Mutations in a minibinder against a Geminicoccus BON domain-containing protein

The starting binder covered one face of a target helix, where small side chains lay among charged and polar ones, together with the neighbouring loop and strand. The target was a BON domain-containing protein from Geminicoccus, and the binder was a helical protein of 93 residues. All structures and binding changes described here came from computational prediction, and none was measured.

Target sequence: MSDEDRIRDEIASRMARSLDADAPQVQIDVVGDQVTLAGTVVSAKLRAQAEAVATGTPGVKFVVNNLRVAQEGTTGATG

Starting binder sequence: SEEELREVKEKIKDTEDYLEDLKQIIIVAEELLAGMPEPKGEVSEALKRFLKSASRKRLEKIYKGMKASLRAYTAKYKRLKRRKARVERELAQ

Structure prediction before any mutation:
Amino acid sequence: MSDEDRIRDEIASRMARSLDADAPQVQIDVVGDQVTLAGTVVSAKLRAQAEAVATGTPGVKFVVNNLRVAQEGTTGATG
Amino acid sequence: SEEELREVKEKIKDTEDYLEDLKQIIIVAEELLAGMPEPKGEVSEALKRFLKSASRKRLEKIYKGMKASLRAYTAKYKRLKRRKARVERELAQ
């Protein structure tokens, strides 16, 4: 198991314990000491939470957060 | 183009929302590092529990990482604002 795979699994494990059961899938891509998060979360706070979890994981120096927030029943919130 | 203006406005709003969330995490991290038992930052209960359970060393790493992310997204926000202004000028001619 590569160090990158270990870091990804650790981040996924910590997110599963720290996020609500309604959390959608978060894609975790690890290259060296940089983590990229992608996918959609149900609330804006979950997006920042995912970054905090990744940041707190050993071996991670940089986090790029590309997560998007799903609109909770309001698809036209911006207009 | 008007499509480009719409895209830039959406990215600006998304970046603003993210900056606010980062600031709240930073506030909680600072309060916890200062020894405050009841942080005031507006974060989810699950995240608050996560931060409270973190060792001091891990919390410091999170704090520094969130501040670095805040700087990066602030720079992105500024670039988007300049791009918006440029697109608006082009549309106004």

Binder helix 1 lay along target A44, R47, A48 and A52, helix 2 touched target Q49 and V53, and helix 3 ran across target E51, T55 and G56. Each mutant of the binder was built on the incumbent, the best design up to that point, and compared with it.

Predicted engagement of the target by the D21Y+K61E mutant waned sharply. In helix 1, D21 had rested against target A44, while K61 in helix 3 had hydrogen bonded to the backbone of target T57 and V60. The mutant could not be placed reliably. Either the bulky ring or the charge reversal, which removed a hydrogen bond donor, could have been responsible.

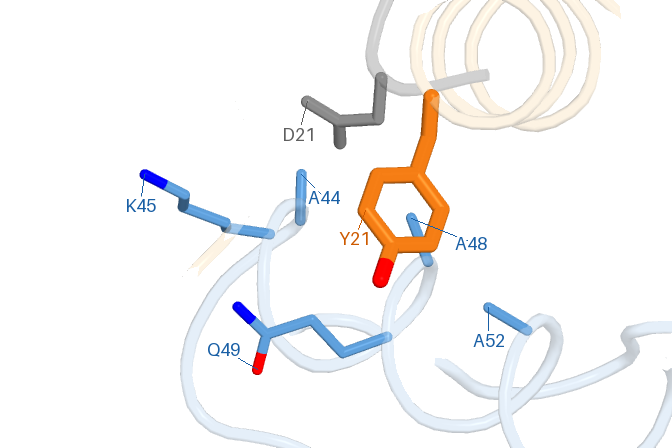
D21Y near target A44, K45 and A48, with the old side chain gray, the new one orange and target residues blue. Only one of the repeated predictions is pictured each time, with dashes for its possible hydrogen bonds; some don't hold up in repeat predictions, and the text doesn't count them.

Introducing K81L was predicted to leave binding about intact. Neither lysine nor leucine at this helix 3 position made lasting contact with the target, and the starting design stayed in place.

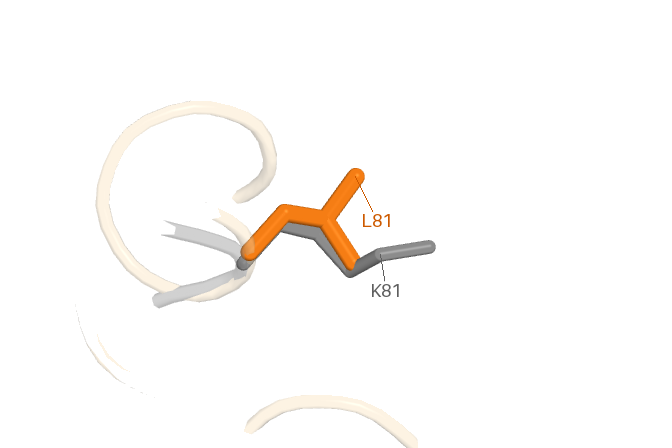
K81L, with no target residue close enough to draw.

What R58M+I62V did was raise predicted affinity. In helix 3, R58 had packed against target G56 but lay near the like charge of target R14. Methionine kept the packing and presumably relieved the repulsion. I62 had also covered G56, whereas the smaller valine only grazed target A52, T55 and G56. The two effects could not be separated, and the pair became the incumbent.

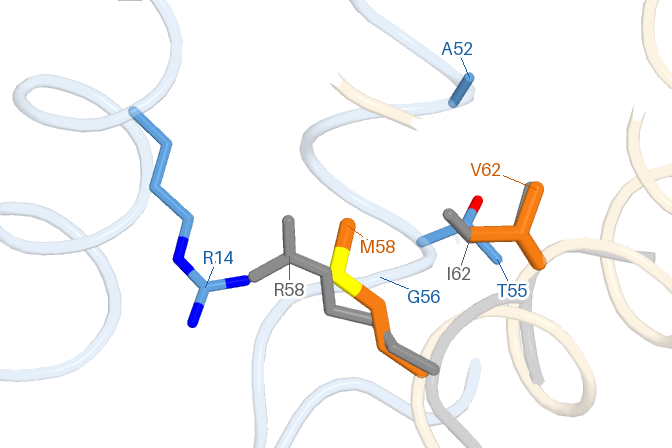
R58M+I62V with target R14, A52, T55 and G56.

Relative to the incumbent, Y18I+G65D made the predicted interaction much weaker. Y18 in helix 1 had lain on target R47 and A48 and hydrogen bonded to target E51 and N65, while G65 in helix 3 had just brushed target T55. No dependable complex emerged. Isoleucine lacks both ring and hydroxyl, and aspartate added bulk and charge, so either mutation was a plausible cause.

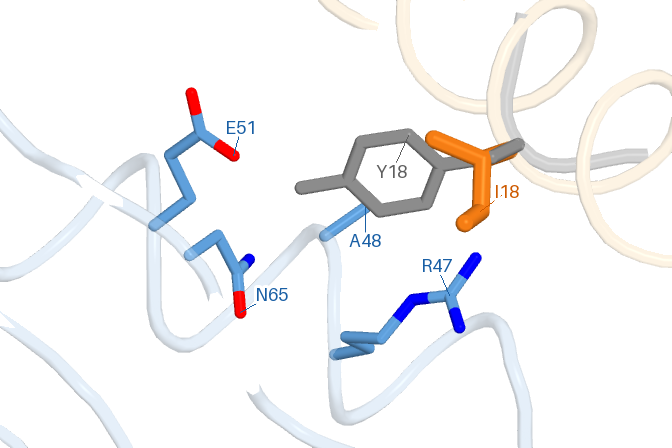
Y18I laid onto the earlier design's pose, with target R47, A48, E51 and N65.

With G65N alone, binding was expected to fall far below that of the incumbent. The asparagine packed on target T55 and hydrogen bonded to the backbone of target K61, and the binder's own K61 gained packing on T55. However, binder M66 left T55, and binder Y73 lost its bond to the backbone of target N65. The new side chain may have shifted helix 3 unfavorably in this background.

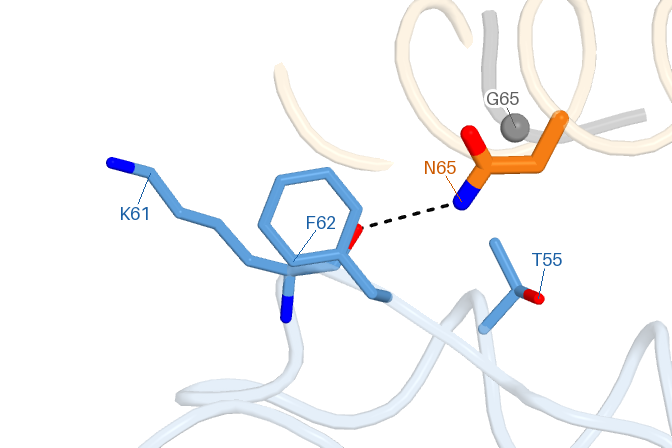
G65N with target T55, K61 and F62.

The D21E+G65N+K81L mutant gained predicted affinity. D21 had by then rested on target K45, and the longer glutamate lay along target K45, A48 and Q49, hydrogen bonding to Q49. Binder N65 bonded to target E51 and T55, while L81 stayed out of contact. Binder D14 exchanged its salt bridge with target R47 for contacts with target V69 and Q71, binder Y18 traded a bond to target N65 for one to R47, and binder S44 released Q49.

Since G65N had fared badly alone and K81L had been neutral, D21E was the likeliest contributor, perhaps by seating the binder in a way that accommodated the asparagine. It was not tested alone, and all three mutations were carried forward.

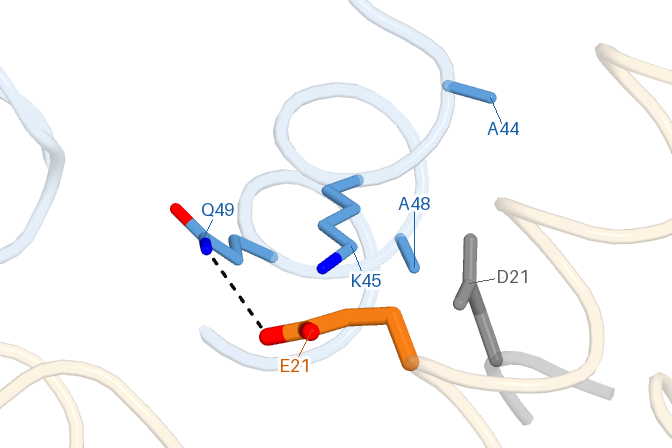
D21E with target A44, K45, A48 and Q49.

Modelled engagement by the E21Y mutant dropped steeply. The mutation removed the glutamate that had spanned target K45, A48 and Q49, and no trustworthy binding mode remained. Together with the earlier tyrosine mutant, this suggested that the site suited a flexible acid near K45 better than a rigid ring.

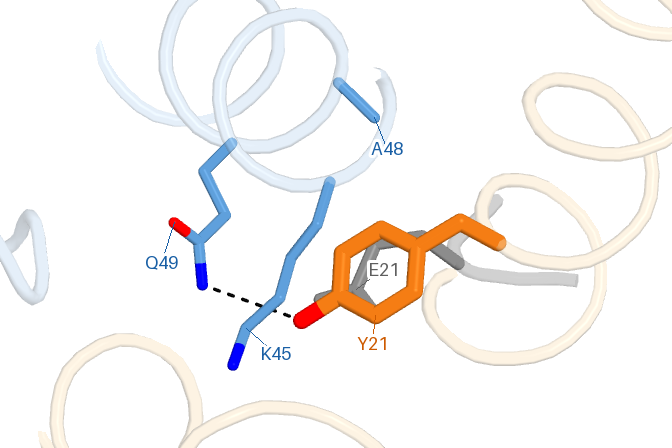
E21Y with target K45, A48 and Q49.

Introducing I25W+F50L+M58L was predicted to lower binding greatly. I25 in helix 1 had fitted against target A48 and A52, F50 in helix 2 against target R14, V53 and G56, and M58 against G56. The mutant's position was uncertain. Tryptophan may have been too large for a close fit over two alanines, although the other mutations were not excluded.

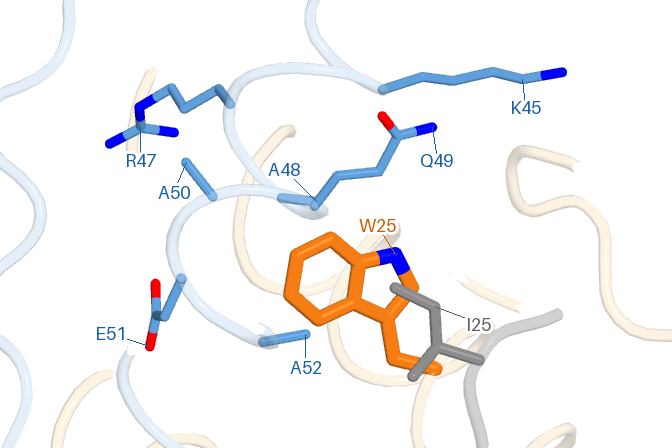
I25W with target A48, A52 and their neighbours.

The effect of A54L was to raise predicted affinity. The alanine, in a binder loop, had made no persistent contact, but leucine reached target G56. Binder F50 also gained packing on target A52, while binder K61 lost its packing on target V60. Glycine leaves the backbone exposed, and the longer nonpolar side chain probably helped by covering it. This mutant became the incumbent.

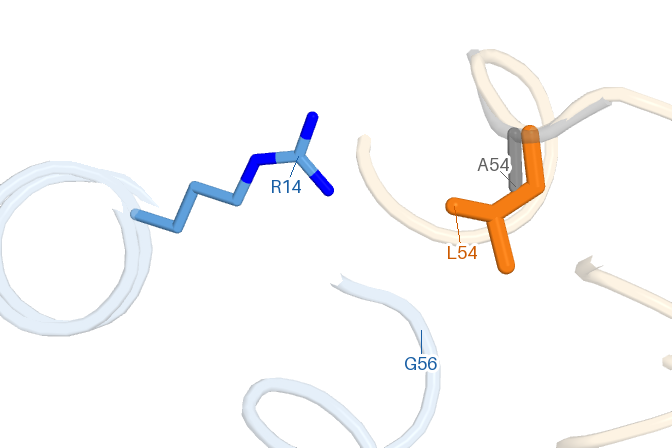
A54L with target R14 and G56.

Against the incumbent, K76D made the predicted interaction neither clearly stronger nor weaker. This helix 3 position had no stable contact with the target under either charge, and the mutation was not kept.

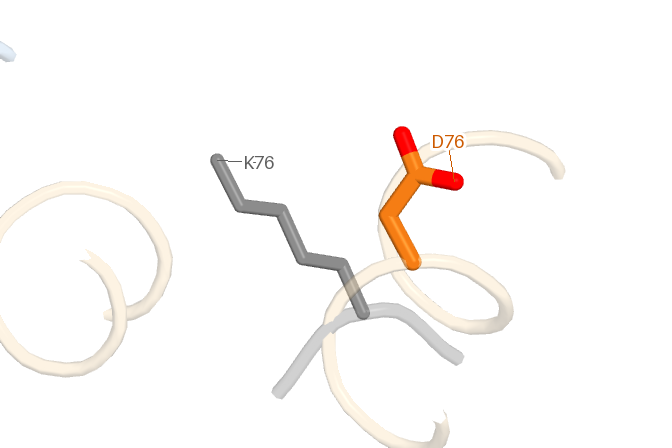
K76D, with no target residue within drawing range.

With R71K+A75R, binding was expected to stay about level. Both helix 3 positions remained off the interface, and the incumbent was retained.

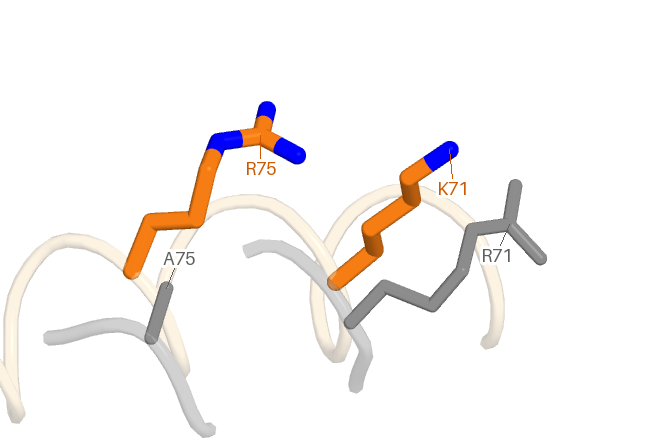
R71K+A75R, with no target residue near enough to show.

The F50A mutant roughly kept its predicted affinity. The phenylalanine had packed on target S18, A52 and V53, whereas alanine only skimmed S18. The ring thus appeared dispensable in this design, which its contacts would not have suggested. The mutation was not adopted.

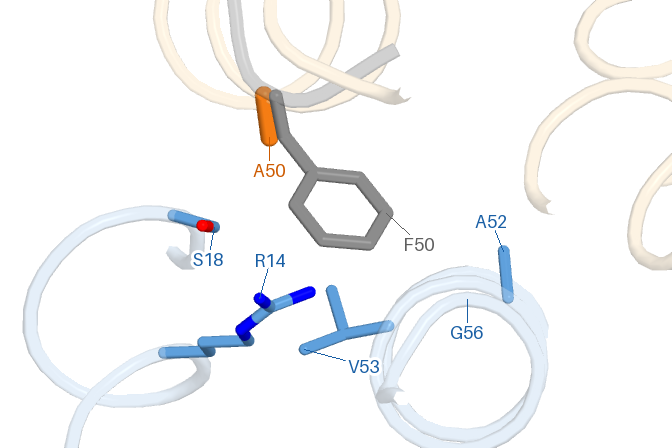
F50A with target R14, S18, A52, V53 and G56.

Computed engagement by the D14N+E21D mutant declined markedly. In helix 1, D14 had packed on target V69, but asparagine made only glancing contact with target R47. Aspartate at position 21 packed on target K45 and bonded to its backbone, yet no longer reached target A48 or Q49. The shorter reach, the lost charge at position 14, or both may have accounted for the decline.

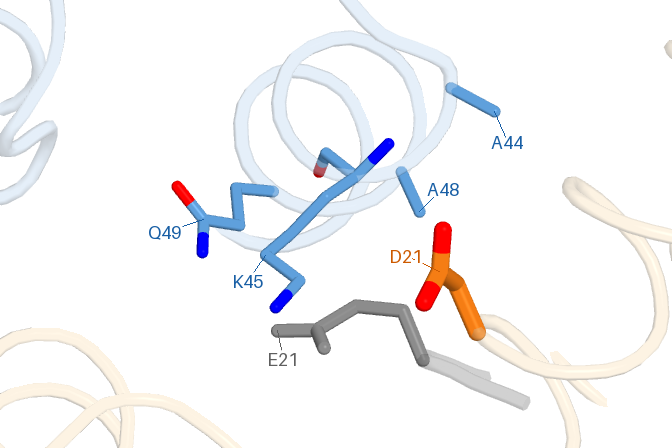
E21D with target A44, K45, A48 and Q49.

Introducing F50M+K61W was predicted to lower binding. Methionine retained target S18 and V53 but lost A52. Tryptophan packed on target T55 and K61 and kept a bond to the backbone of target V60, but lacked the lysine's bond to the T55 backbone. Because position 50 had tolerated alanine, replacement of the lysine was the more probable cause.

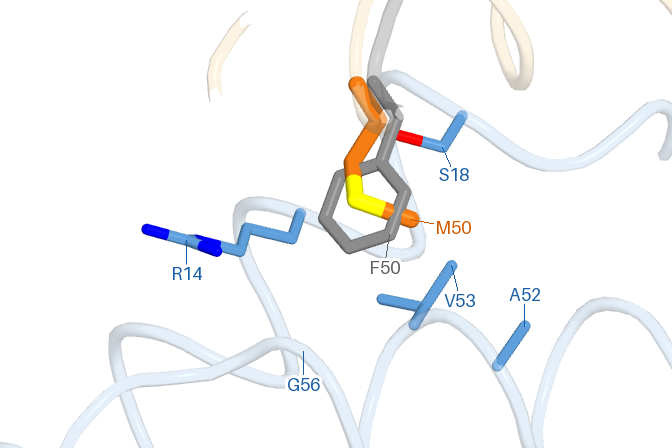
F50M with target R14, S18, A52, V53 and G56.

E10L+Y18I+K61V cut predicted affinity severely. E10 in helix 1 had been marginally in touch with target Q71, and leucine made no regular contact. I18 packed on target A44, giving up the tyrosine's packing on R47 and A48 and its bond to E51. V61 only grazed target T55 and formed neither backbone bond. The losses at positions 18 and 61 offered the readiest explanation, though neither was isolated.

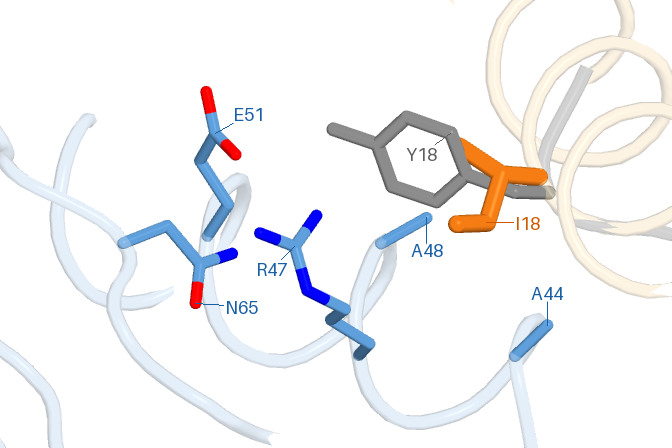
Y18I with target A44, R47, A48, E51 and N65.

Compared with the incumbent, L22F+I25Y+F50L made the modelled interaction far weaker. L22 in helix 1 had packed on target A48, I25 on A48 and A52, and F50 on S18, A52 and V53. No convincing placement was found. Given the tolerance of position 50, crowding of the target alanines by the new rings seemed the likelier reason.

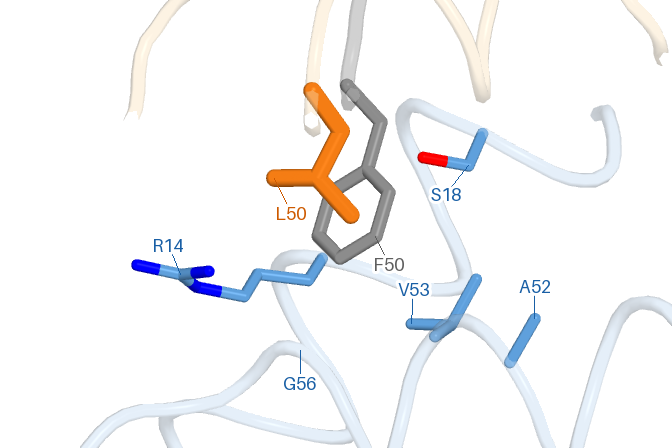
F50L with target R14, S18, A52, V53 and G56.

For A46L, binding was expected to remain near that of the incumbent. Leucine at this helix 2 position packed on target S18 just as alanine had, and binder F50 lost contact with target A52. The larger side chain found no new partner and was not kept.

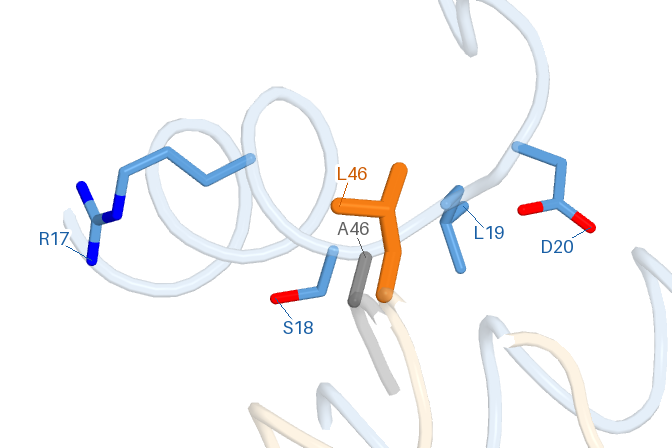
A46L with target R17, S18, L19 and D20.

The D14Y mutant lost predicted affinity. Aspartate had packed only on target V69, whereas tyrosine packed on target A44, R47 and V69 and hydrogen bonded to R47, so the contacts did not explain the loss. As with D14N, removing a negative charge near R47 may have mattered, although the incumbent had no salt bridge there.

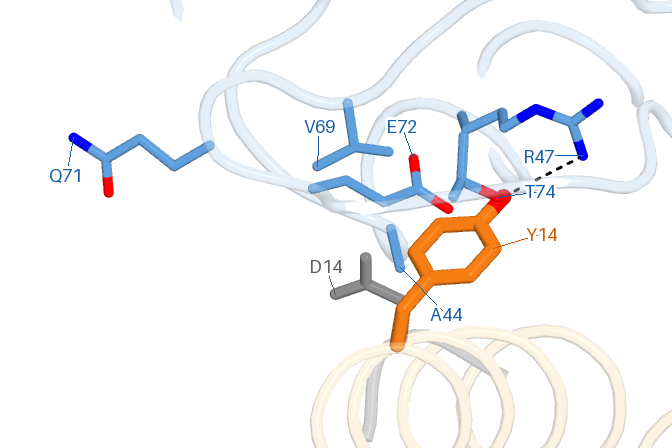
D14Y with target A44, R47, V69 and Q71.

The best design overall was the one obtained with A54L, which carried D21E+A54L+R58M+I62V+G65N+K81L. Its interface was modelled with confidence, and its predicted binding was far better than that of the starting design.

Final binder sequence: SEEELREVKEKIKDTEDYLEELKQIIIVAEELLAGMPEPKGEVSEALKRFLKSLSRKMLEKVYKNMKASLRAYTAKYKRLLRRKARVERELAQ

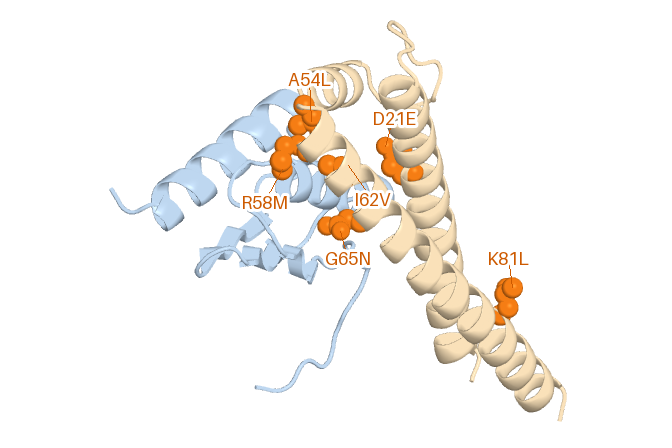
The final complex, with the target pale blue, the binder pale orange and side chains that differ from the start as orange spheres.

Taken together, the predictions favored nonpolar side chains of moderate size over the target's small residues: binder L22 and I25 over target A48, I25 and M66 over A52, and L54 and M58 over G56. Around this core they favored polar groups with suitable reach: binder Y18 and S69 to target E51, E21 to Q49, Y73 to R47, and binder K61 to the backbone of T55 and V60, with an acid retained at position 14. Several of these preferences rested on combined mutations, and binder M66, S69 and Y73 were never varied.

The predictions argued against aromatic rings at binder positions 14 and 21, and probably at 22, 25 and 61, and against a positive charge facing target R14. Asparagine at binder position 65 was favored only in the company of E21 and L81. Positions 46 and 50 touched the target but tolerated changes in size, while the substitutions at 71, 75, 76 and 81, away from the interface, made little predicted difference.